The target is a DUF2442 domain-containing protein from Bdellovibrio sp.

Target sequence: MSPRAKKVKAVAGYKIEVEFTNGEVKVFDVSQLLDLPVYQPLKNRSYFEKVYIDGGIVQWPNEVDISPDTLYLDSQEVA

Starting nanobody, numbered sequentially along the chain: QVQLVESGGGSVQAGGSLRLSCAASGSTISNYAMAWFRQAPGKGREGVAVIHKDQYYGDAVKGRFTISQDNAKNTLYLQMNSLKPEDTAMYYCAAIPRYFSSRYYFREELYQYWGQGTQVTVSS

Computed backbone of the complex, before any changes:
Amino acid sequence: MSPRAKKVKAVAGYKIEVEFTNGEVKVFDVSQLLDLPVYQPLKNRSYFEKVYIDGGIVQWPNEVDISPDTLYLDSQEVA
Amino acid sequence: QVQLVESGGGSVQAGGSLRLSCAASGSTISNYAMAWFRQAPGKGREGVAVIHKDQYYGDAVKGRFTISQDNAKNTLYLQMNSLKPEDTAMYYCAAIPRYFSSRYYFREELYQYWGQGTQVTVSS
């Protein structure tokens, strides 16, 4: 339903920049998720920077991911 | 803060049907993946069904149980058909925030909100 992630990179802070299949480029702020146990390893900057896409899903090593719908709906557009 | 209250449990003979309800208050259920879990005596809690846009079922209940929700009534349902004695358990309504992907839907330790449970007993 929501556009899927096509490209991703870690940017300053706990944010990721995502290009979606519909051509939009948005920024998602991961910081509010870092208090949740499954996401706490992302506080390590080296691990956070290993973000990648598999099957249109933004994820990190060791099976950490974010709902594609949440990623698209809660990201902010980049001018 | 979401508050969840289950109802509809009871005793039924094998082959029978029951419909469980979970009334939610404090927040709209559309902001969550909504789930039913169950716990039989002496066993761990297991995922039965989850709904967030799509429906997801545990293998033991596929084809017999149907999860649904009514957003206007802020209520989650579980229709249980063809009940078996092994379905006997305390059934819990639970909610997980929508930022979790379906990979996490059956991981009970991630659910933040739980109802008190409703007992389902299926006799031979």

All structures and binding outcomes here are computed predictions, not measurements.

## Candidate 1: Tyr99Trp and Ser101Leu

Both changes lie in the binder's CDR3 loop. Tyr99 rests against target Leu33, Leu36 and Thr70 and pairs backbones with target Ser67, while Ser101 hydrogen-bonds to target Asp65.

The pair is predicted to impair binding, so the starting design remains the parent sequence. No reliable bound structure emerges. Added bulk or loss of the serine hydroxyl could be responsible.

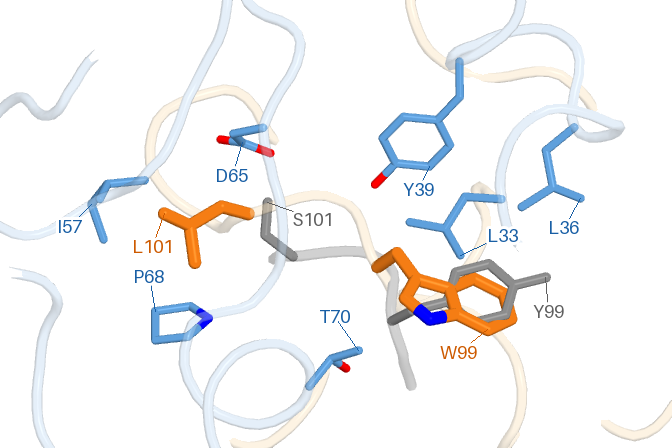
Tyr99Trp and Ser101Leu, with old side chains gray, new ones orange and target residues, including Leu33, Leu36, Asp65 and Thr70, blue. Here and below, any dashes link polar atoms that lie close in one sampled model; the description keeps to bonds found in a majority of the models.

## Candidate 2: Tyr104Gln and Leu110Arg

In CDR3, Tyr104 touches target Val38 and Asp65 and hydrogen-bonds to Asp65 and the Glu63 backbone. Binder Leu110 has no consistent contact.

These changes are predicted to improve binding, and both enter the parent sequence. Gln104 keeps bonds to the target's Glu63 backbone and Asp65 side chain, and Arg110 reaches its Asn62 backbone. Binder Arg103 moves its salt bridge from target Asp65 to Asp54 and meets Ile57, while binder Pro97 meets target Leu36. Hydrogen-bond donors probably suit this acidic loop, though neither change can be credited alone.

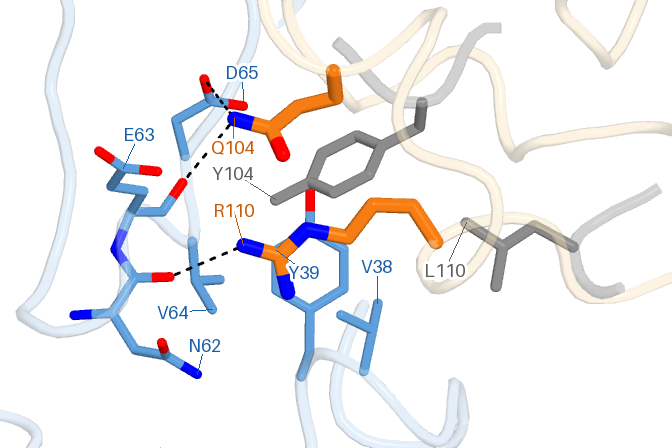
Tyr104Gln and Leu110Arg beside target Val38, Asn62, Glu63 and Asp65.

## Candidate 3: Tyr99Trp and Ser101Asn

Binder Tyr99 now lies among target Leu33, Leu36, Tyr39 and Thr70. Binder Ser101 touches target Ile57 and bonds to Asp65 through both backbone and side chain.

This combination is predicted to impair binding severely and is dropped. Its placement on the target is uncertain. Tryptophan may be too large, or asparagine may not reproduce the serine's bonding geometry.

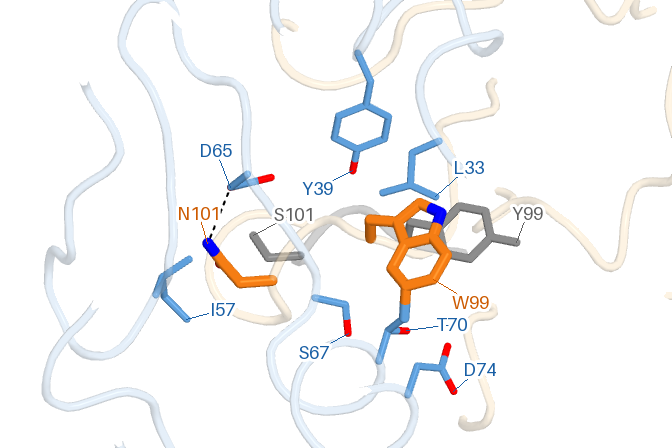
Tyr99Trp and Ser101Asn with target Leu33, Tyr39, Ile57 and Asp65.

## Candidate 4: Phe100Tyr

Phe100 in CDR3 sits against target Val38 and Tyr39, and the change adds a hydroxyl to its ring.

The addition is predicted to impair binding sharply, so phenylalanine stays. The complex cannot be modelled with confidence, but a plausible reading is that this hydrophobic patch accommodates a longer, polar-tipped side chain poorly.

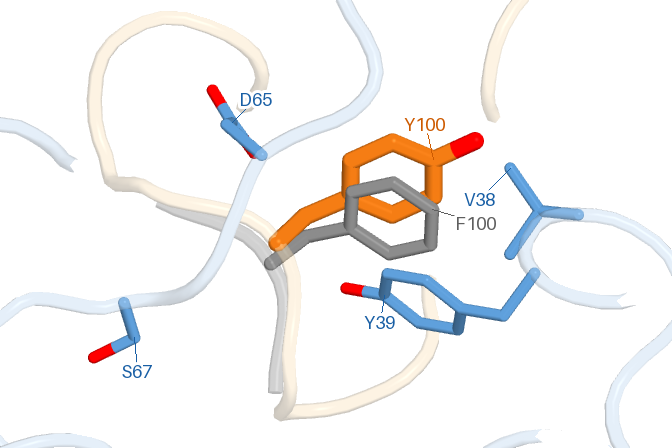
Phe100Tyr near target Val38, Tyr39, Asp65 and Ser67.

## Candidate 5: Tyr99His

A smaller ring replaces binder Tyr99, which contacts target Leu33, Leu36, Tyr39 and Thr70 and the Ser67 backbone.

Histidine is predicted to improve binding and is carried forward. It gives up target Leu36 and keeps the other contacts. The site may prefer a ring shorter than tyrosine's, although the contacts alone do not explain the gain.

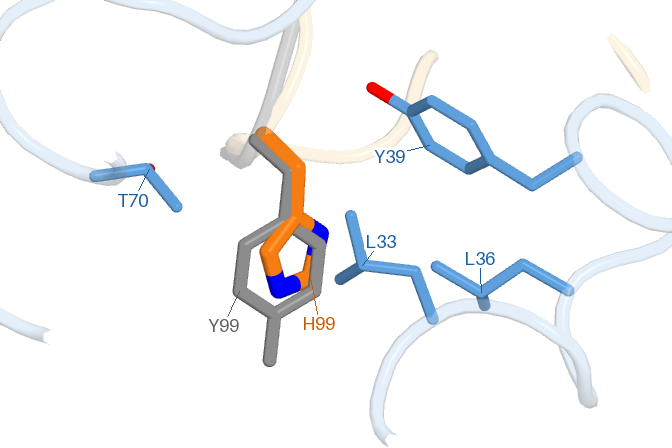
Tyr99His among target Leu33, Leu36, Tyr39 and Thr70.

## Candidate 6: Arg107His and Arg110Ala

In CDR3, Arg107 forms a salt bridge with target Glu63, and Arg110 bonds to the backbone of target Asn62.

Replacing both is predicted to impair binding greatly, and the arginines are retained. There is no dependable structure to inspect. Removing long, positive side chains beside an acidic loop is the likely cost, with each one's share unknown.

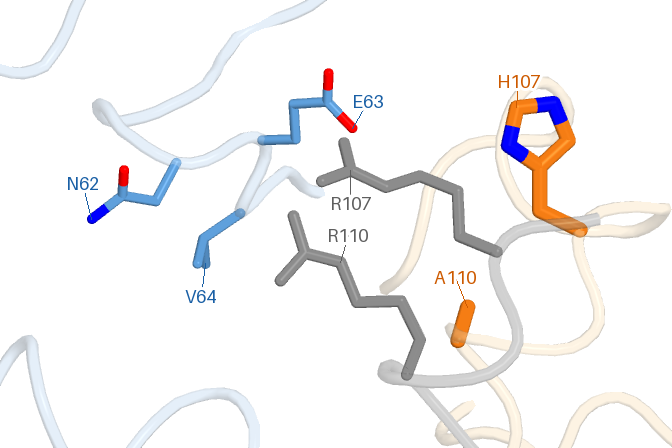
Arg107His and Arg110Ala beside target Asn62, Glu63 and Val64.

## Candidate 7: Arg98Lys and Phe100Trp

In the parent sequence, Arg98 of CDR3 only grazes target Ser67, Thr70 and Asp74. Binder Phe100 contacts target Val38, Tyr39, Val64 and Asp65.

The candidate is predicted to impair binding strongly and is set aside, with its contacts unresolved. Since lysine preserves the charge, the bulky tryptophan is the more natural suspect, but it is not tested alone.

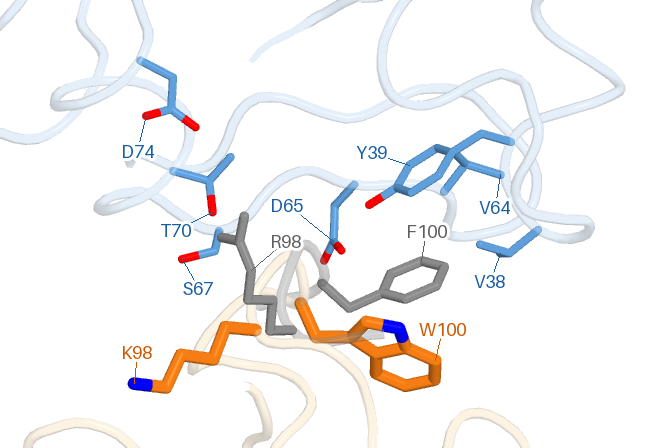
Arg98Lys and Phe100Trp with target Val38, Tyr39, Thr70 and Asp74.

## Candidate 8: Phe100Pro and Ser101Phe

Binder Phe100 spans target Val38, Tyr39, Val64 and Asp65, while its neighbor Ser101 touches target Ile57 and bonds to Asp65.

Together the changes are predicted to impair binding severely, and neither is kept. No convincing bound arrangement appears. Proline may distort the loop, and phenylalanine cannot supply the serine's side-chain hydrogen bond.

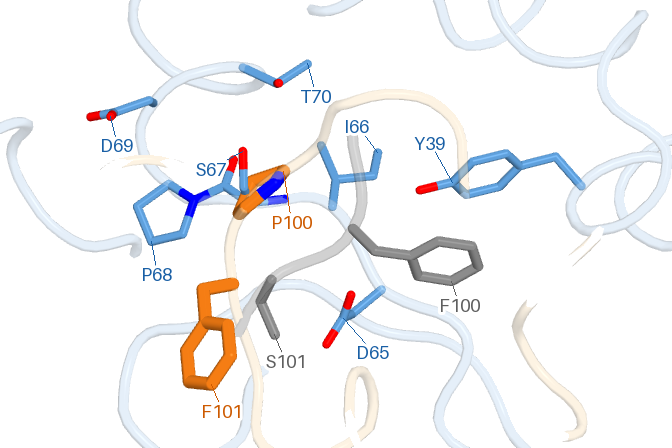
Phe100Pro and Ser101Phe overlaid on the parent sequence's pose, near target Tyr39, Asp65 and Ser67.

## Candidate 9: Arg98Thr and Ser101Tyr

Binder Arg98 brushes target Ser67, Thr70 and Asp74, and binder Ser101 engages target Ile57 and Asp65.

This pair is predicted to impair binding by a wide margin, leaving the parent sequence unchanged. The new contacts are unclear. Tyrosine retains a hydroxyl, but probably holds it too far from the backbone to stand in for serine.

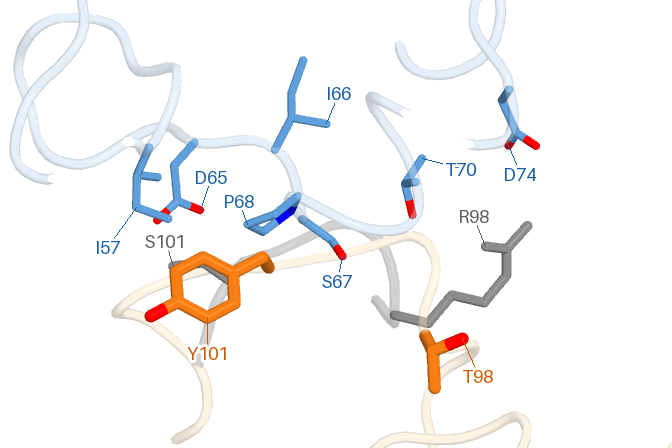
Arg98Thr and Ser101Tyr with target Ile57, Asp65, Thr70 and Asp74.

## Candidate 10: Ser101Glu

Only binder Ser101 changes, at its position against target Ile57 and Asp65.

Glutamate is predicted to impair binding greatly and is discarded. Without a trustworthy structure the reason is an inference: a longer, negative side chain would crowd the site and repel target Asp65. Every larger residue tried here has accompanied a loss, which suggests that size matters as well as charge.

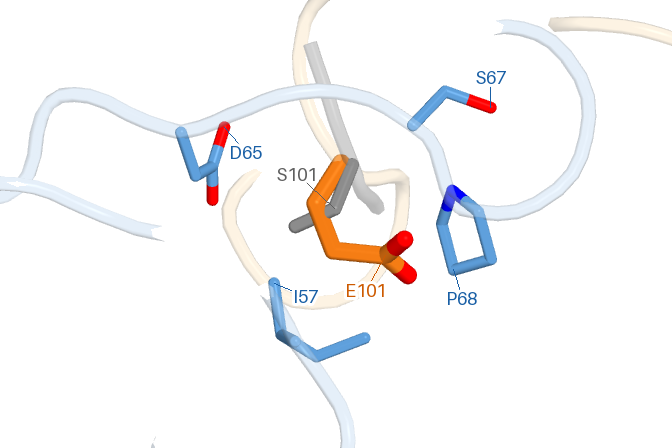
Ser101Glu near target Ile57, Asp65, Ser67 and Pro68.

## Candidate 11: Arg110Lys

Binder Arg110 hydrogen-bonds to the backbone of target Asn62, and lysine carries the same charge.

The swap is predicted to impair binding, so arginine stays. Lys110 bonds to the target's Asn62 and Glu63 backbones and leans on Glu63, while binder Pro97 and Gln112 gain contact with target Val38. These additions do not explain the loss, though arginine's flat guanidinium group may fit the loop better.

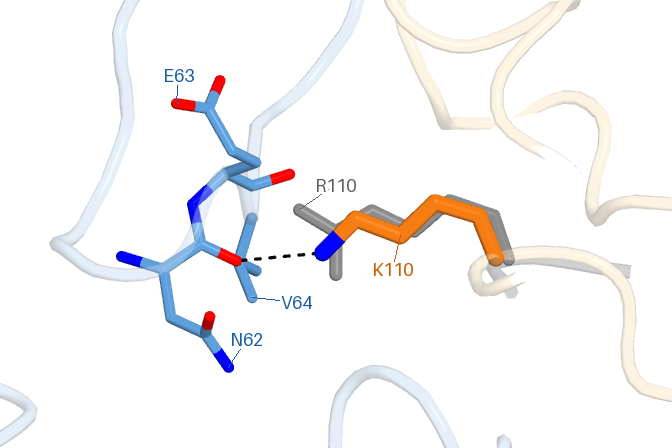
Arg110Lys beside target Asn62, Glu63 and Val64.

## Candidate 12: Arg98Pro and Phe100Leu

Binder Arg98 makes only glancing contact with target Ser67, Thr70 and Asp74. Binder Phe100 lies against target Val38, Tyr39, Val64 and Asp65.

The pair is predicted to improve binding and joins the parent sequence. Pro98 settles against target Leu36, Leu100 retains target Val38 and Tyr39, and binder His99 gains a hydrogen bond to target Thr70. Proline may steady the loop while leucine covers the hydrophobic patch, but their contributions cannot be separated.

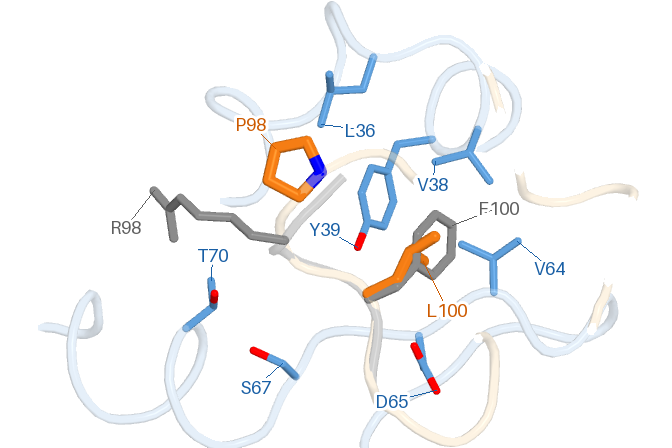
Arg98Pro and Phe100Leu with target Leu36, Val38, Tyr39 and Thr70.

## Candidate 13: Arg103Lys and Gln112Arg

In CDR3, Arg103 forms a salt bridge with target Asp54, bonds to its backbone and touches target Ile57. Binder Gln112 rests on target Pro37.

These changes are predicted to impair binding and are not adopted. Arg112 keeps the Pro37 contact, but Lys103 only skims target Asp54, Ile57, Gln59 and Asp65. Binder His99 gains target Leu36 and loses its bond to Thr70. The looser hold on Asp54 is a likely cause, though Arg112 may contribute.

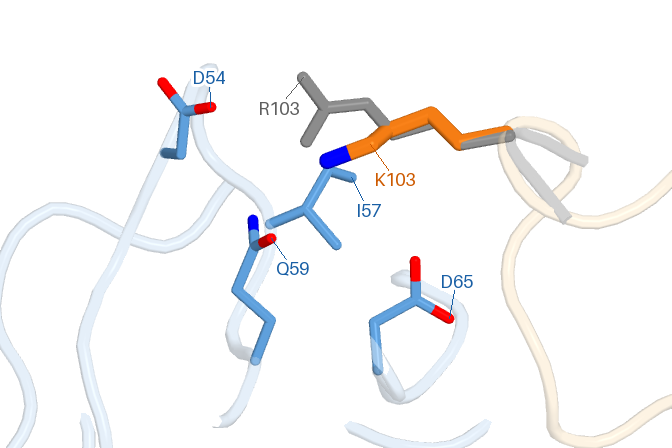
Arg103Lys near target Asp54, Ile57, Gln59 and Asp65.

## Candidate 14: His99Phe

Binder His99 contacts target Leu33, Tyr39 and Thr70. Its ring hydrogen-bonds to Thr70, and its backbone to target Tyr39 and Ser67.

Phenylalanine is predicted to leave binding about the same, and the parent sequence keeps histidine. Phe99 preserves the packing and backbone bonds, trading the Thr70 hydrogen bond for contact with target Leu36. The two effects may roughly cancel.

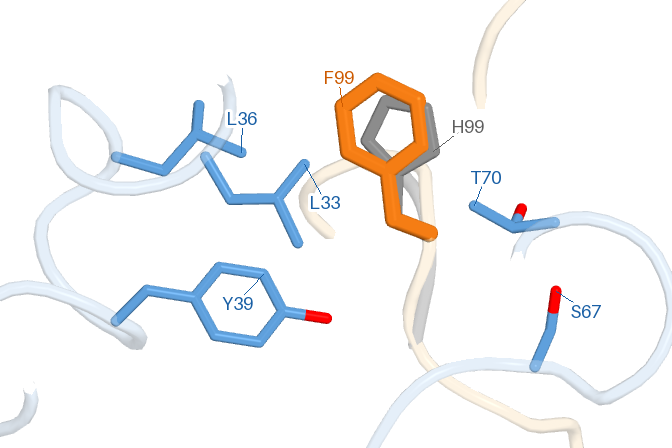
His99Phe among target Leu33, Leu36, Tyr39, Ser67 and Thr70.

## Candidate 15: Pro97Ile and Gln112Arg

Near opposite ends of CDR3, Pro97 touches target Val38 and Gln112 touches target Pro37.

Changing both is predicted to impair binding, so neither change is kept. Ile97 contacts target Leu36 and Tyr39 instead, Arg112 stays on Pro37, and binder Ser101 loses target Ile57. Removing proline may shift the loop, but Gln112Arg also appears in candidate 13 and could carry its own cost.

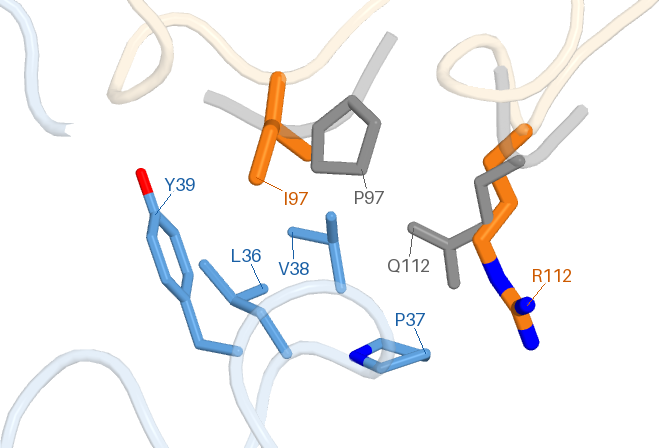
Pro97Ile and Gln112Arg beside target Leu36, Pro37, Val38 and Tyr39.

## Candidate 16: Asn31Asp and Gln104Gly

Asn31 in CDR1 has no lasting target contact. Binder Gln104 lies against target Asp65 and hydrogen-bonds to it and to the Glu63 backbone.

The candidate is predicted to impair binding substantially and is dropped. Neither new residue holds the target. Binder Arg110 moves its bond from the target's Asn62 backbone to that of Glu63 and loses Val64. Loss of the glutamine's bonds probably dominates, although added negative charge at position 31 may also matter.

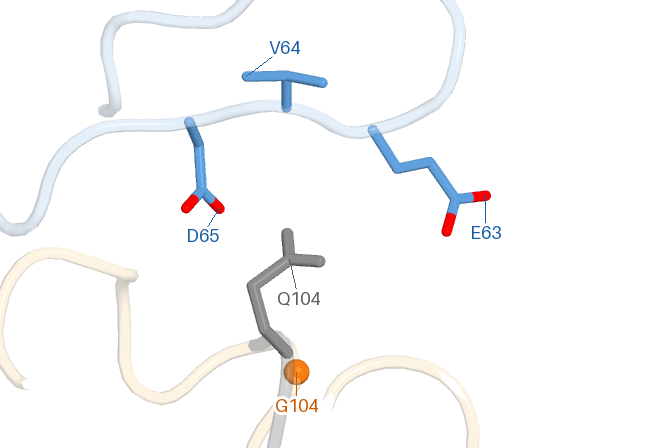
Gln104Gly near target Glu63, Val64 and Asp65.

## The resulting design

Candidate 12 is the best overall. Its accumulated changes, Arg98Pro, Tyr99His, Phe100Leu, Tyr104Gln and Leu110Arg, are predicted to improve binding greatly over the start, with a confidently modelled interface.

Final sequence: QVQLVESGGGSVQAGGSLRLSCAASGSTISNYAMAWFRQAPGKGREGVAVIHKDQYYGDAVKGRFTISQDNAKNTLYLQMNSLKPEDTAMYYCAAIPPHLSSRQYFREERYQYWGQGTQVTVSS

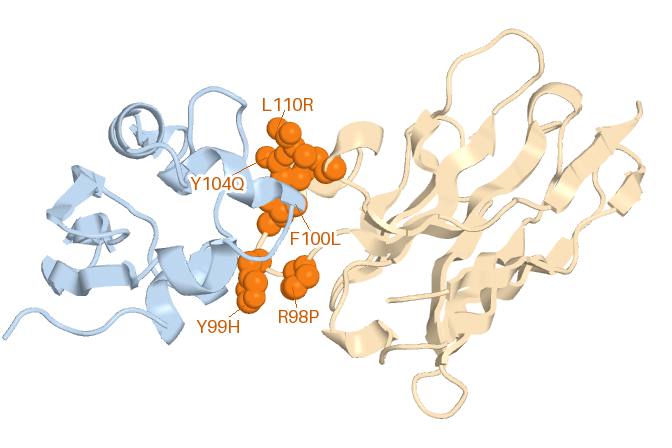
The final complex, with the target pale blue, the binder pale orange and side chains that differ from the start as orange spheres.

## What the target wants

The predictions favor an interface carried by CDR3, supported by a salt bridge from CDR2 Lys53 to target Asp69. Against the target's hydrophobic Leu33, Leu36, Val38 and Tyr39, they favor compact binder residues: prolines at 97 and 98, histidine or phenylalanine at 99, and leucine at 100.

At the acidic surface, they favor a small Ser101 and a hydrogen-bonding Gln104 facing target Asp65. Binder arginines at 103, 107 and 110 engage target Asp54, Glu63 and the Asn62 backbone, respectively.

Single changes argue against tyrosine at binder position 100, glutamate at 101 and lysine at 110, where positive charge alone appears insufficient. Paired changes add less certain warnings against tryptophan at 99 or 100, other enlargements of Ser101, glycine at 104, arginine at 112, and replacing Pro97, Arg103 or Arg107.